Side-chain swaps in a nanobody against a bacterial DUF503 protein

The target is a bacterial DUF503 domain-containing protein. The site considered here is mostly one face of a helix, with a neighbouring strand and nearby loops, and it offers a mix of acidic, polar and nonpolar side chains.

Target sequence: MVVGIGVIELMVHNSSSLKAKRQVVKSILGKVRSKFDVSIAEVADQDKWQRCTIGFSVVTNDSGYAHTMLETIINYVESLYLAEIVDSRIEIVHY

The starting binder is a 120-residue nanobody (VHH): QLQLVESGGGLVQPGGSLRLSCEASGFISSKSADAWYRQAPGKQRELVAFITSRGRIDYADSVKGRFTISRDNAKNTVYLQMNSLRPEDTAIYYCAKYNPIDGVNFELYWGKGTPVTVSS

The predicted pose of the binder on its target:
């Protein structure tokens, strides 16, 4: 069993409130969930007006699939143009 | 239709080196990812090395420090430099490409494989 873990750090430009930031984050999470079979959530920076850290995971039997799916999700988030990716990280864990 | 052709396999003594090449032809997305897998007789196919579309690289623990994956996008070619080869590295080596088709989905393509034998 292979678990792929992705972490994306985002800057939400032009956000003037925590509520405005959370609406952008909610949109990102919803769009990812609609396209991918992943577990995804905001995992840090919940109190920041212009920053968000999201984490997500995929379970599979193939490390190549895990790497590819995680990169595809990162690329998809980038393509939404809702926030700027300032850092992204991938970890593959074998069980 | 995307095709992958491996080359560079063969017979080598323990401690030797080989460089595998995988040339791709057909449509290749700029967002594609590349991998080398291997399969020894009686074993499951295993990932050896991976390079993501963003250039992230990962290796199986058994080959770290000995194998190097690289990519030349201008030539549509992926390489696996294999140093300090051991009998345990004996396998058929396959290149694979994960080629995106619509930003969410991707197709997996396989080469036919190139055999590598490490034996004295």
């Amino acid at each position: 069993m292979v678990v792929g873990i992705g972490v994306i750090e985002l800057m939400v430009h032009n956000s003037s409130s925590l509520k405005a930031k959370r609406q952008v984050v909610k949109s990102i999470l919803g769009k990812v969930r609609s396209k991918f079979d992943v577990s995804i959530a905001e995992v840090a920076d919940q109190d920041k007006w212009q920053r968000c850290t999201i984490g997500f995971s995929v379970v599979t039997n193939d490390s190549g699939y895990a790497h590819t799916m995680l990169e595809t999700i990162i690329n998809y988030v980038e393509s939404l143009y809702l926030a700027e990716i300032v850092d992204s990280r991938i970890e593959i864990v074998h069980y | 239709q995307l095709q992958l052709v491996e080359s560079g396999g063969g017979l080598v003594q323990p401690g030797g080196s080989l460089r595998l090449s995988c040339e791709a032809s057909g449509f290749i997305s700029s967002k594609s990812a590349d991998a080398w897998y291997r399969q020894a007789p009686g074993k499951q196919r295993e990932l050896v090395a991976f390079i993501t579309s963003r250039g992230r690289i990962d290796y199986a623990d058994s080959v770290k420090g000995r194998f190097t994956i690289s990519r030349d996008n201008a030539k549509n070619t992926v390489y696996l430099q294999m140093n300090s080869l051991r009998p345990e590295d004996t396998a058929i080596y396959y290149c694979a490409k994960y080629n995106p088709i619509d930003g969410v989905n991707f197709e997996l393509y396989w080469g036919k494989g190139t055999p590598v034998t490490v034996s004295s």

Every structure and binding outcome here is predicted by computation, and none is measured. Residues are numbered sequentially along each chain, without an antibody numbering scheme.

At the start, the binder's CDR2 loop lies along the target helix from Gly64 to Glu78 and reaches the strand at Ser88. CDR3 meets target Lys35, Phe36 and the stretch from Asp62 to Met69, while the framework touches target Asp62 and Ser63. Every swap is in the binder. Each variant is made from, and compared with, the best design so far, called the reference.

Q: What happens on changing serine 53 to aspartate, in CDR2?

A: Predicted binding is stronger, and this variant becomes the reference. Ser53 only grazes target Glu71 and Asn75. Asp53 hydrogen-bonds to Asn75, and binder Arg56 now rests against Glu71. Together these gains may outweigh the cost of placing a negative charge near Glu71.

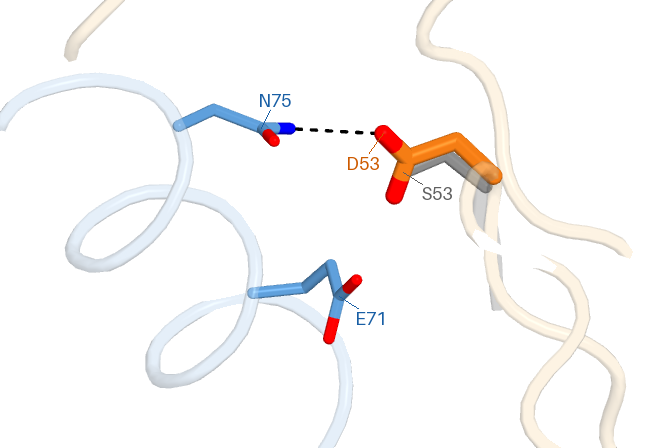
Serine 53 to aspartate, with the old side chain gray, the new one orange, and target Glu71 and Asn75 blue. These views use one predicted model apiece and draw its polar contacts as dashes; the description keeps to bonds found in a majority of the models.

Q: What does phenylalanine 106 to serine do in CDR3?

A: The variant is expected to be a weaker binder, so Phe106 stays. Its ring lies against target Tyr65, Thr68 and Met69, whereas serine just brushes Thr68. A small polar group probably leaves this largely nonpolar patch poorly covered.

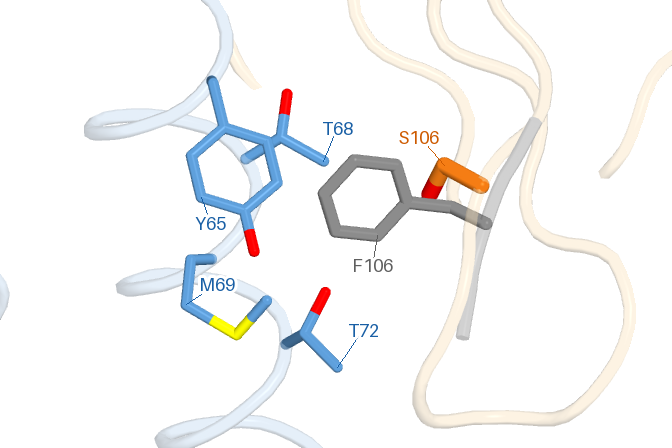
Phenylalanine 106 to serine, beside target Tyr65, Thr68, Met69 and Thr72.

Q: How does arginine 54 to tyrosine, in CDR2, fare?

A: Predicted binding is far weaker, and the swap is dropped. Arg54 leans on target Glu71, forms salt bridges with Glu71 and Glu78, and hydrogen-bonds to Asn75. The tyrosine variant cannot be placed reliably on the target. Losing a positive charge between the glutamates is a likely cause.

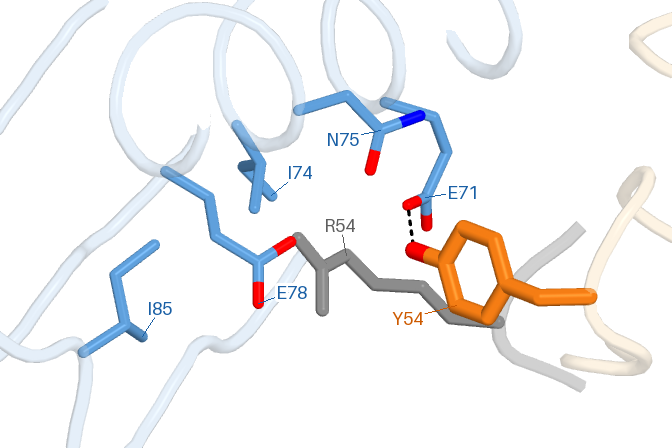
Arginine 54 to tyrosine, near target Glu71, Asn75 and Glu78.

Q: What follows from arginine 56 to glutamine, also in CDR2?

A: A much weaker binder is expected, so Arg56 remains. The arginine spans helix and strand, forming a salt bridge with target Glu71, lying against Ile90, and hydrogen-bonding to the side chain and backbone of Ser88. No dependable complex emerges with glutamine, which is shorter and neutral and presumably cannot make the same link.

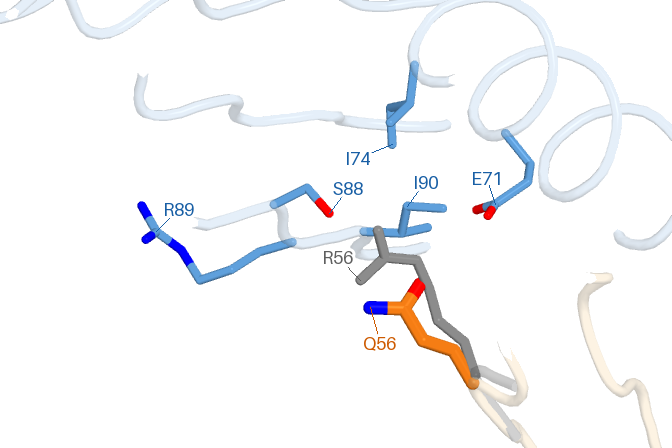
Arginine 56 to glutamine, with target Glu71, Ser88 and Ile90.

Q: What is the effect of arginine 54 to tryptophan?

A: Binding is predicted to be far weaker, and the reference stands. The bound arrangement is too uncertain to read new contacts from. Tryptophan offers a broad surface, but a neutral ring cannot replace arginine's salt bridges to target Glu71 and Glu78, which suggests that bulk is no substitute for charge here.

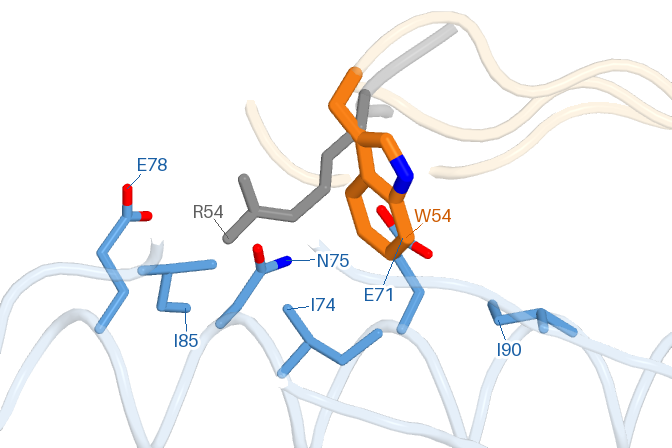
Arginine 54 to tryptophan, laid onto the reference pose near target Glu71, Asn75 and Glu78.

Q: What happens with glycine 103 to aspartate, in CDR3?

A: This variant is expected to be a stronger binder, and Asp103 joins Asp53 in the reference. Glycine and aspartate alike make only glancing contact with target Phe36, Thr72 and Tyr76, so the contacts do not explain the gain.

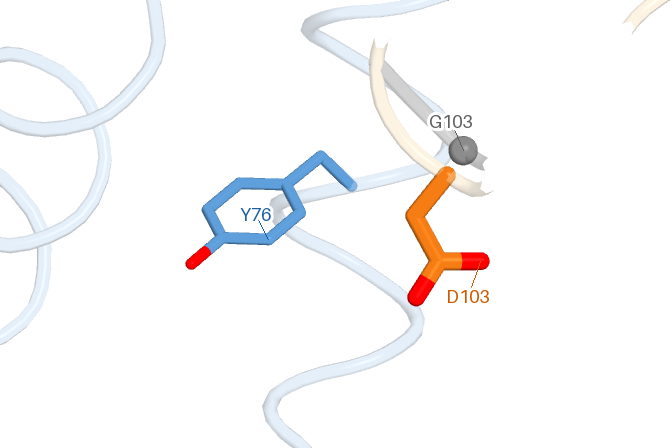
Glycine 103 to aspartate, beside target Tyr76.

Q: How does aspartate 53 to tyrosine compare?

A: Predicted binding is weaker, and Asp53 is kept. Tyrosine retains the hydrogen bond to target Asn75, settles against Glu71 and Asn75, and removes the like charge near Glu71. These seemingly helpful changes do not account for the loss, and they imply that the hydrogen bond is not the whole of aspartate's advantage.

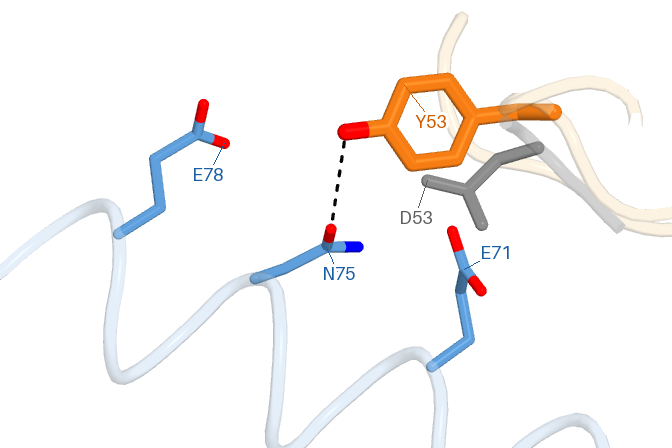
Aspartate 53 to tyrosine, with target Glu71, Asn75 and Glu78.

Q: What does threonine 52 to histidine do in CDR2?

A: It makes predicted binding far weaker, so Thr52 stays. Threonine sits against target Glu71 and hydrogen-bonds to it, while histidine keeps the contact without the bond. Binder Arg54 also loses its packing and salt bridge with Glu71, and binder Tyr37 loses its packing against target Asp62. The larger ring appears to unsettle the interface beyond its own position.

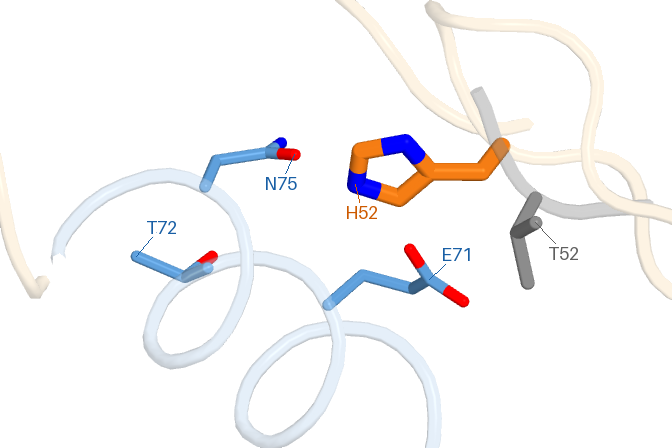
Threonine 52 to histidine, near target Glu71, Thr72 and Asn75.

Q: What comes of lysine 31 to arginine, in CDR1?

A: Predicted binding is essentially unchanged, and the reference keeps Lys31. Lysine hardly reaches target Asn75 and Glu78. Arginine rests on Asn75, hydrogen-bonds to it and forms a salt bridge with Glu78. These additions bring no clear benefit, perhaps because binder Arg54 already engages the same partners.

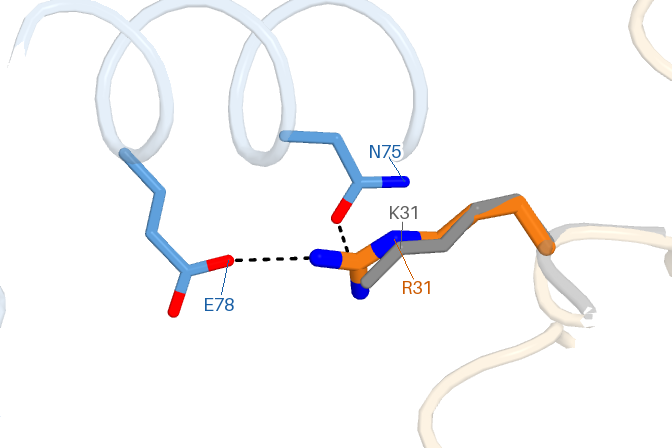
Lysine 31 to arginine, beside target Asn75 and Glu78.

Q: What happens when aspartate 53 to asparagine is paired with arginine 54 to serine?

A: The pair is expected to give a far weaker binder, and neither swap is kept. In the reference both positions hydrogen-bond to target Asn75, and Arg54 bridges Glu71 and Glu78. The variant has no trustworthy placement. Losing the charge at 54 could be enough, but the asparagine's share cannot be separated.

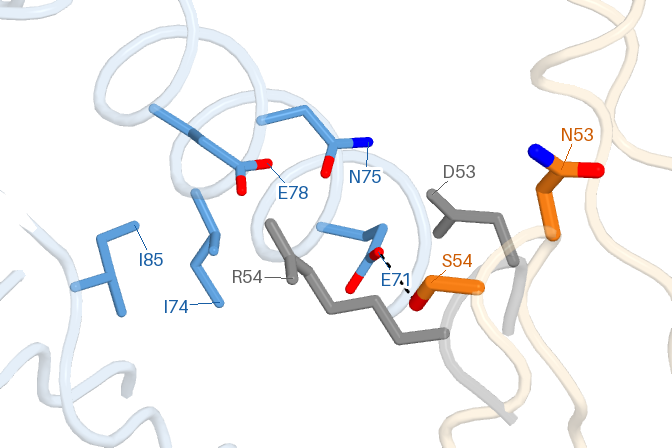
Aspartate 53 to asparagine and arginine 54 to serine, near target Glu71, Asn75 and Glu78.

Q: How does arginine 54 to valine fare?

A: Predicted binding is much weaker, and valine is set aside. It only skims target Glu71, with none of arginine's salt bridges and no hydrogen bond to Asn75. A short nonpolar side chain seems to lack both the reach and the charge for this acidic patch.

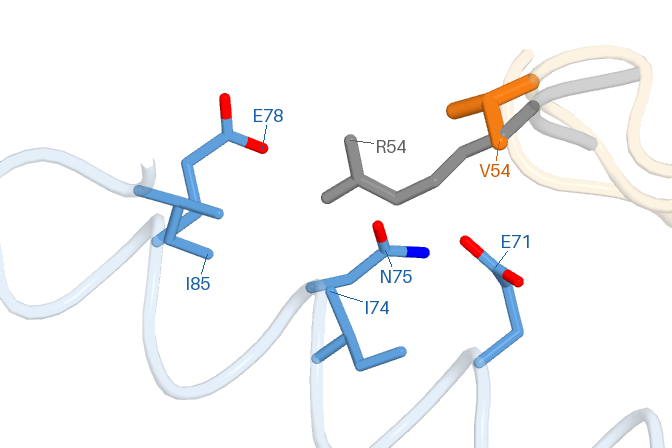
Arginine 54 to valine, with target Glu71, Asn75 and Glu78.

Q: What about threonine 52 to lysine together with arginine 54 to leucine?

A: Far weaker binding is predicted, so the reference holds. The swaps remove the threonine hydroxyl that bonds to target Glu71 and the arginine that pairs with Glu71 and Glu78, and the resulting complex is too uncertain to interpret. A positive charge at 52 apparently cannot stand in for one at 54, though lysine may also fit poorly there.

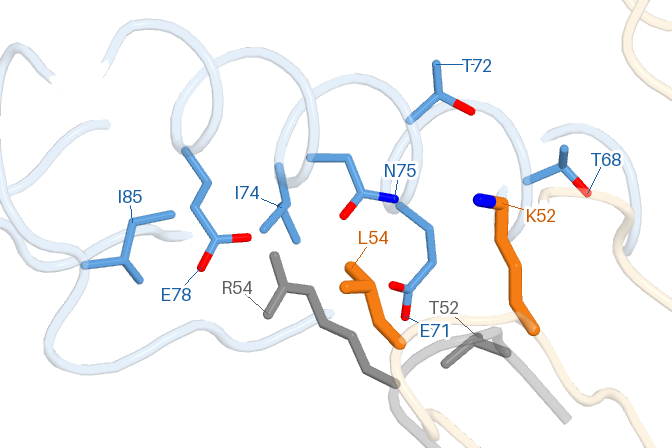
Threonine 52 to lysine and arginine 54 to leucine, near target Thr68, Glu71 and Glu78.

Q: What results from arginine 54 to glutamate with aspartate 58 to serine, both in CDR2?

A: The variant is expected to be a much weaker binder and is not carried forward. No reliable binding arrangement is found. Glutamate would probably repel target Glu71 and Glu78, which arginine attracts. Asp58 touches and hydrogen-bonds to target His67 in the reference, and the cost of replacing it alone is unknown.

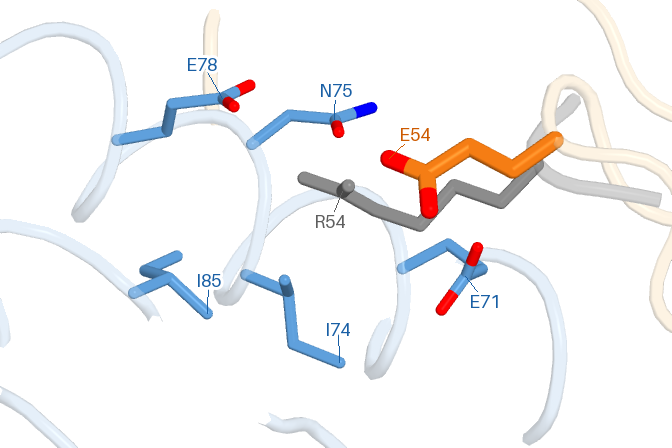
Arginine 54 to glutamate, laid onto the reference pose beside target Glu71, Asn75 and Glu78.

Q: What results from phenylalanine 50 to histidine with arginine 54 to lysine, both in CDR2?

A: Predicted binding is stronger, and both swaps enter the reference. Phe50 simply lies against target Gly64 and His67. His50 keeps that contact, extends it to Thr68, and hydrogen-bonds to His67, Thr68 and the Gly64 backbone. Lys54 preserves the salt bridges to target Glu71 and Glu78 and the hydrogen bond to Asn75.

Nearby, binder Leu47 gains contact with target Gly64 and binder Thr52 with target His67, while binder Asp58 loses its hydrogen bond to His67. A polar ring plausibly suits this polar stretch while lysine maintains the charge, but neither swap can be credited alone.

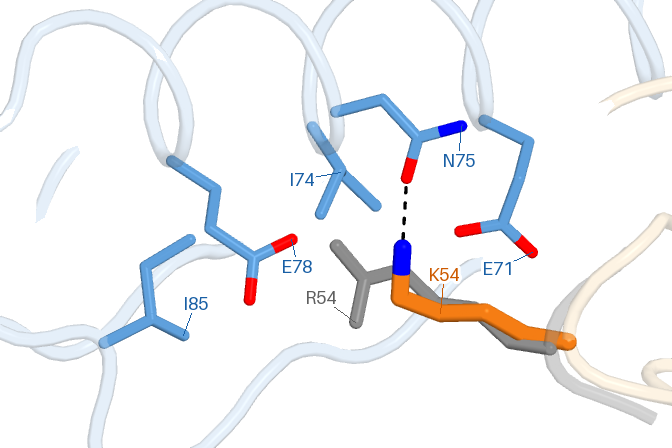
Arginine 54 to lysine, with target Glu71, Asn75 and Glu78.

Q: How does histidine 50 to glutamine combine with threonine 52 to arginine?

A: A far weaker binder is expected, and both swaps are dropped. The reference has His50 bonded to target Gly64, His67 and Thr68, and Thr52 tucked against His67 and Glu71. The variant cannot be positioned with confidence. Crowding at 52 would fit the histidine and lysine variants there, although glutamine at 50 may contribute.

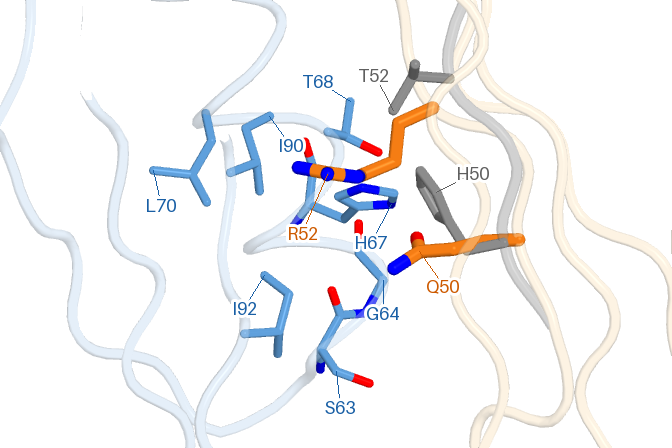
Histidine 50 to glutamine and threonine 52 to arginine, laid onto the reference pose near target Gly64, His67 and Thr68.

Q: What happens with arginine 56 to histidine plus tyrosine 98 to histidine, the latter in CDR3?

A: Predicted binding becomes much weaker, leaving the reference as it is. The new contacts are uncertain. Histidine is shorter than either original and mostly neutral, so it may fail to reproduce Arg56's links to target Glu71, Ser88 and Ile90. It may also miss Tyr98's hydrogen bonds to target Asp62 and the Tyr65 backbone. Either swap could be responsible.

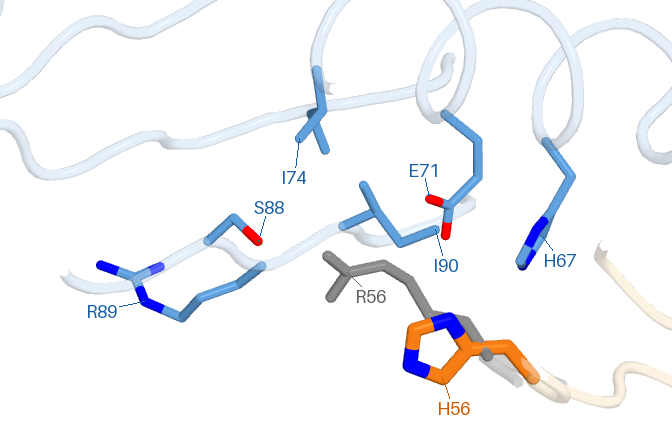
Arginine 56 to histidine, near target Glu71, Ser88 and Ile90.

Q: What is the effect of histidine 50 to phenylalanine with aspartate 103 to proline?

A: Binding is predicted to be weaker, so His50 and Asp103 stay. Phenylalanine still meets target Gly64 and His67 but lacks histidine's hydrogen bonds and its contact with Thr68. Proline, like aspartate, only brushes target Thr72 and Tyr76.

Elsewhere, binder Lys54 loses its salt bridge to target Glu78, and binder Leu47 and Thr52 lose contact with target Gly64 and His67, respectively. Binder Asp58 regains its bond to His67, and binder Val104 reaches target Tyr76. The result is consistent with a useful role for His50, without isolating it.

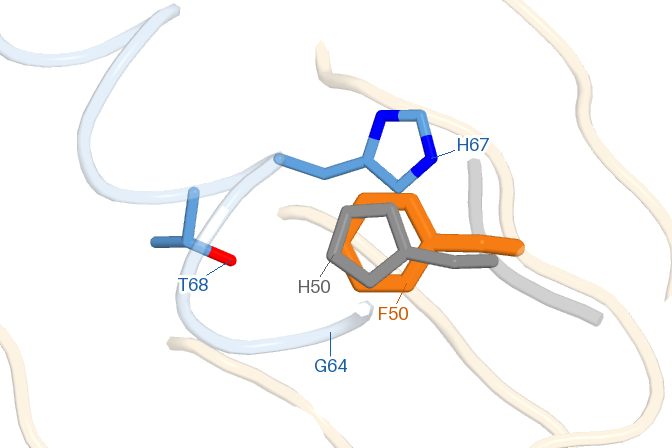
Histidine 50 to phenylalanine, with target Gly64, His67 and Thr68.

Q: What do tyrosine 98 to asparagine and valine 104 to alanine do together in CDR3?

A: They are expected to make a far weaker binder, and neither is kept. Besides its hydrogen bonds, Tyr98 covers target Gly64, Tyr65 and Thr68, while Val104 rests on target Lys35 and Phe36. The variant yields no dependable complex. Shrinking both side chains probably removes much of CDR3's packing, though their separate effects are unknown.

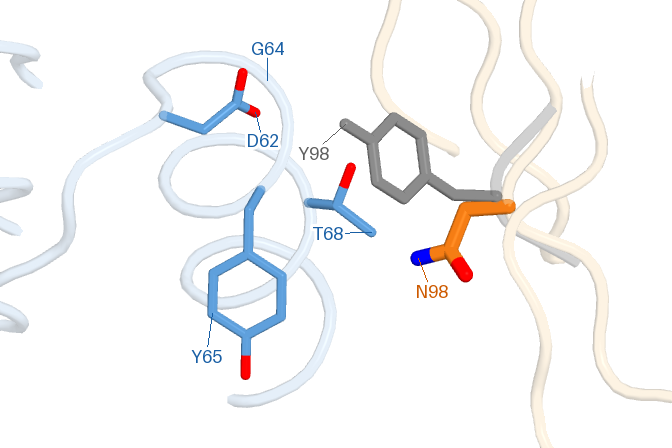
Tyrosine 98 to asparagine, laid onto the reference pose beside target Asp62, Gly64, Tyr65 and Thr68.

The best design overall carries phenylalanine 50 to histidine, serine 53 to aspartate, arginine 54 to lysine and glycine 103 to aspartate. Its predicted binding is far stronger than that of the starting design, and its interface is modelled with moderate confidence.

Its sequence: QLQLVESGGGLVQPGGSLRLSCEASGFISSKSADAWYRQAPGKQRELVAHITDKGRIDYADSVKGRFTISRDNAKNTVYLQMNSLRPEDTAIYYCAKYNPIDDVNFELYWGKGTPVTVSS

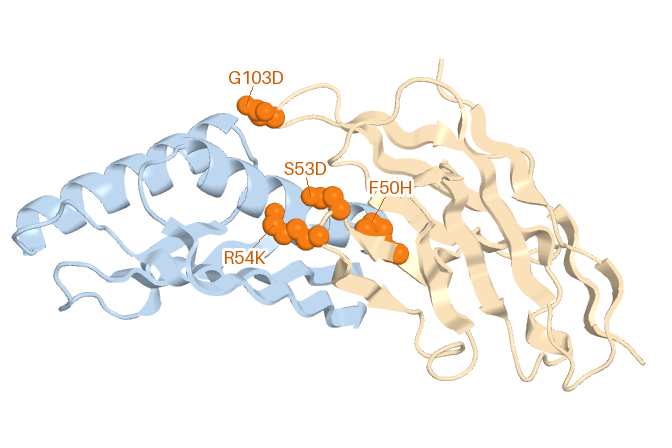
The whole final complex, with the target pale blue, the binder pale orange, and side chains that differ from the start as orange spheres.

Against this target, the predictions favor long, positively charged side chains in CDR2: lysine or arginine at binder position 54, between target Glu71 and Glu78, and arginine at 56, linking Glu71 to the strand. They also favor a compact, hydrogen-bonding threonine at 52 and, in company with Lys54, histidine at 50 facing target Gly64, His67 and Thr68. Aspartate is preferred at binder positions 53 and 103, although the contacts explain the first only partly and the second not at all.

In CDR3, the predictions favor an aromatic Phe106 over target Tyr65, Thr68 and Met69. They also support keeping the ring and hydroxyl of binder Tyr98 and the nonpolar Val104, though that evidence comes only from paired swaps. The changes they count against are neutral or acidic residues at 54, shorter uncharged ones at 56, bulky ones at 52 or 53, and a small polar one at 106.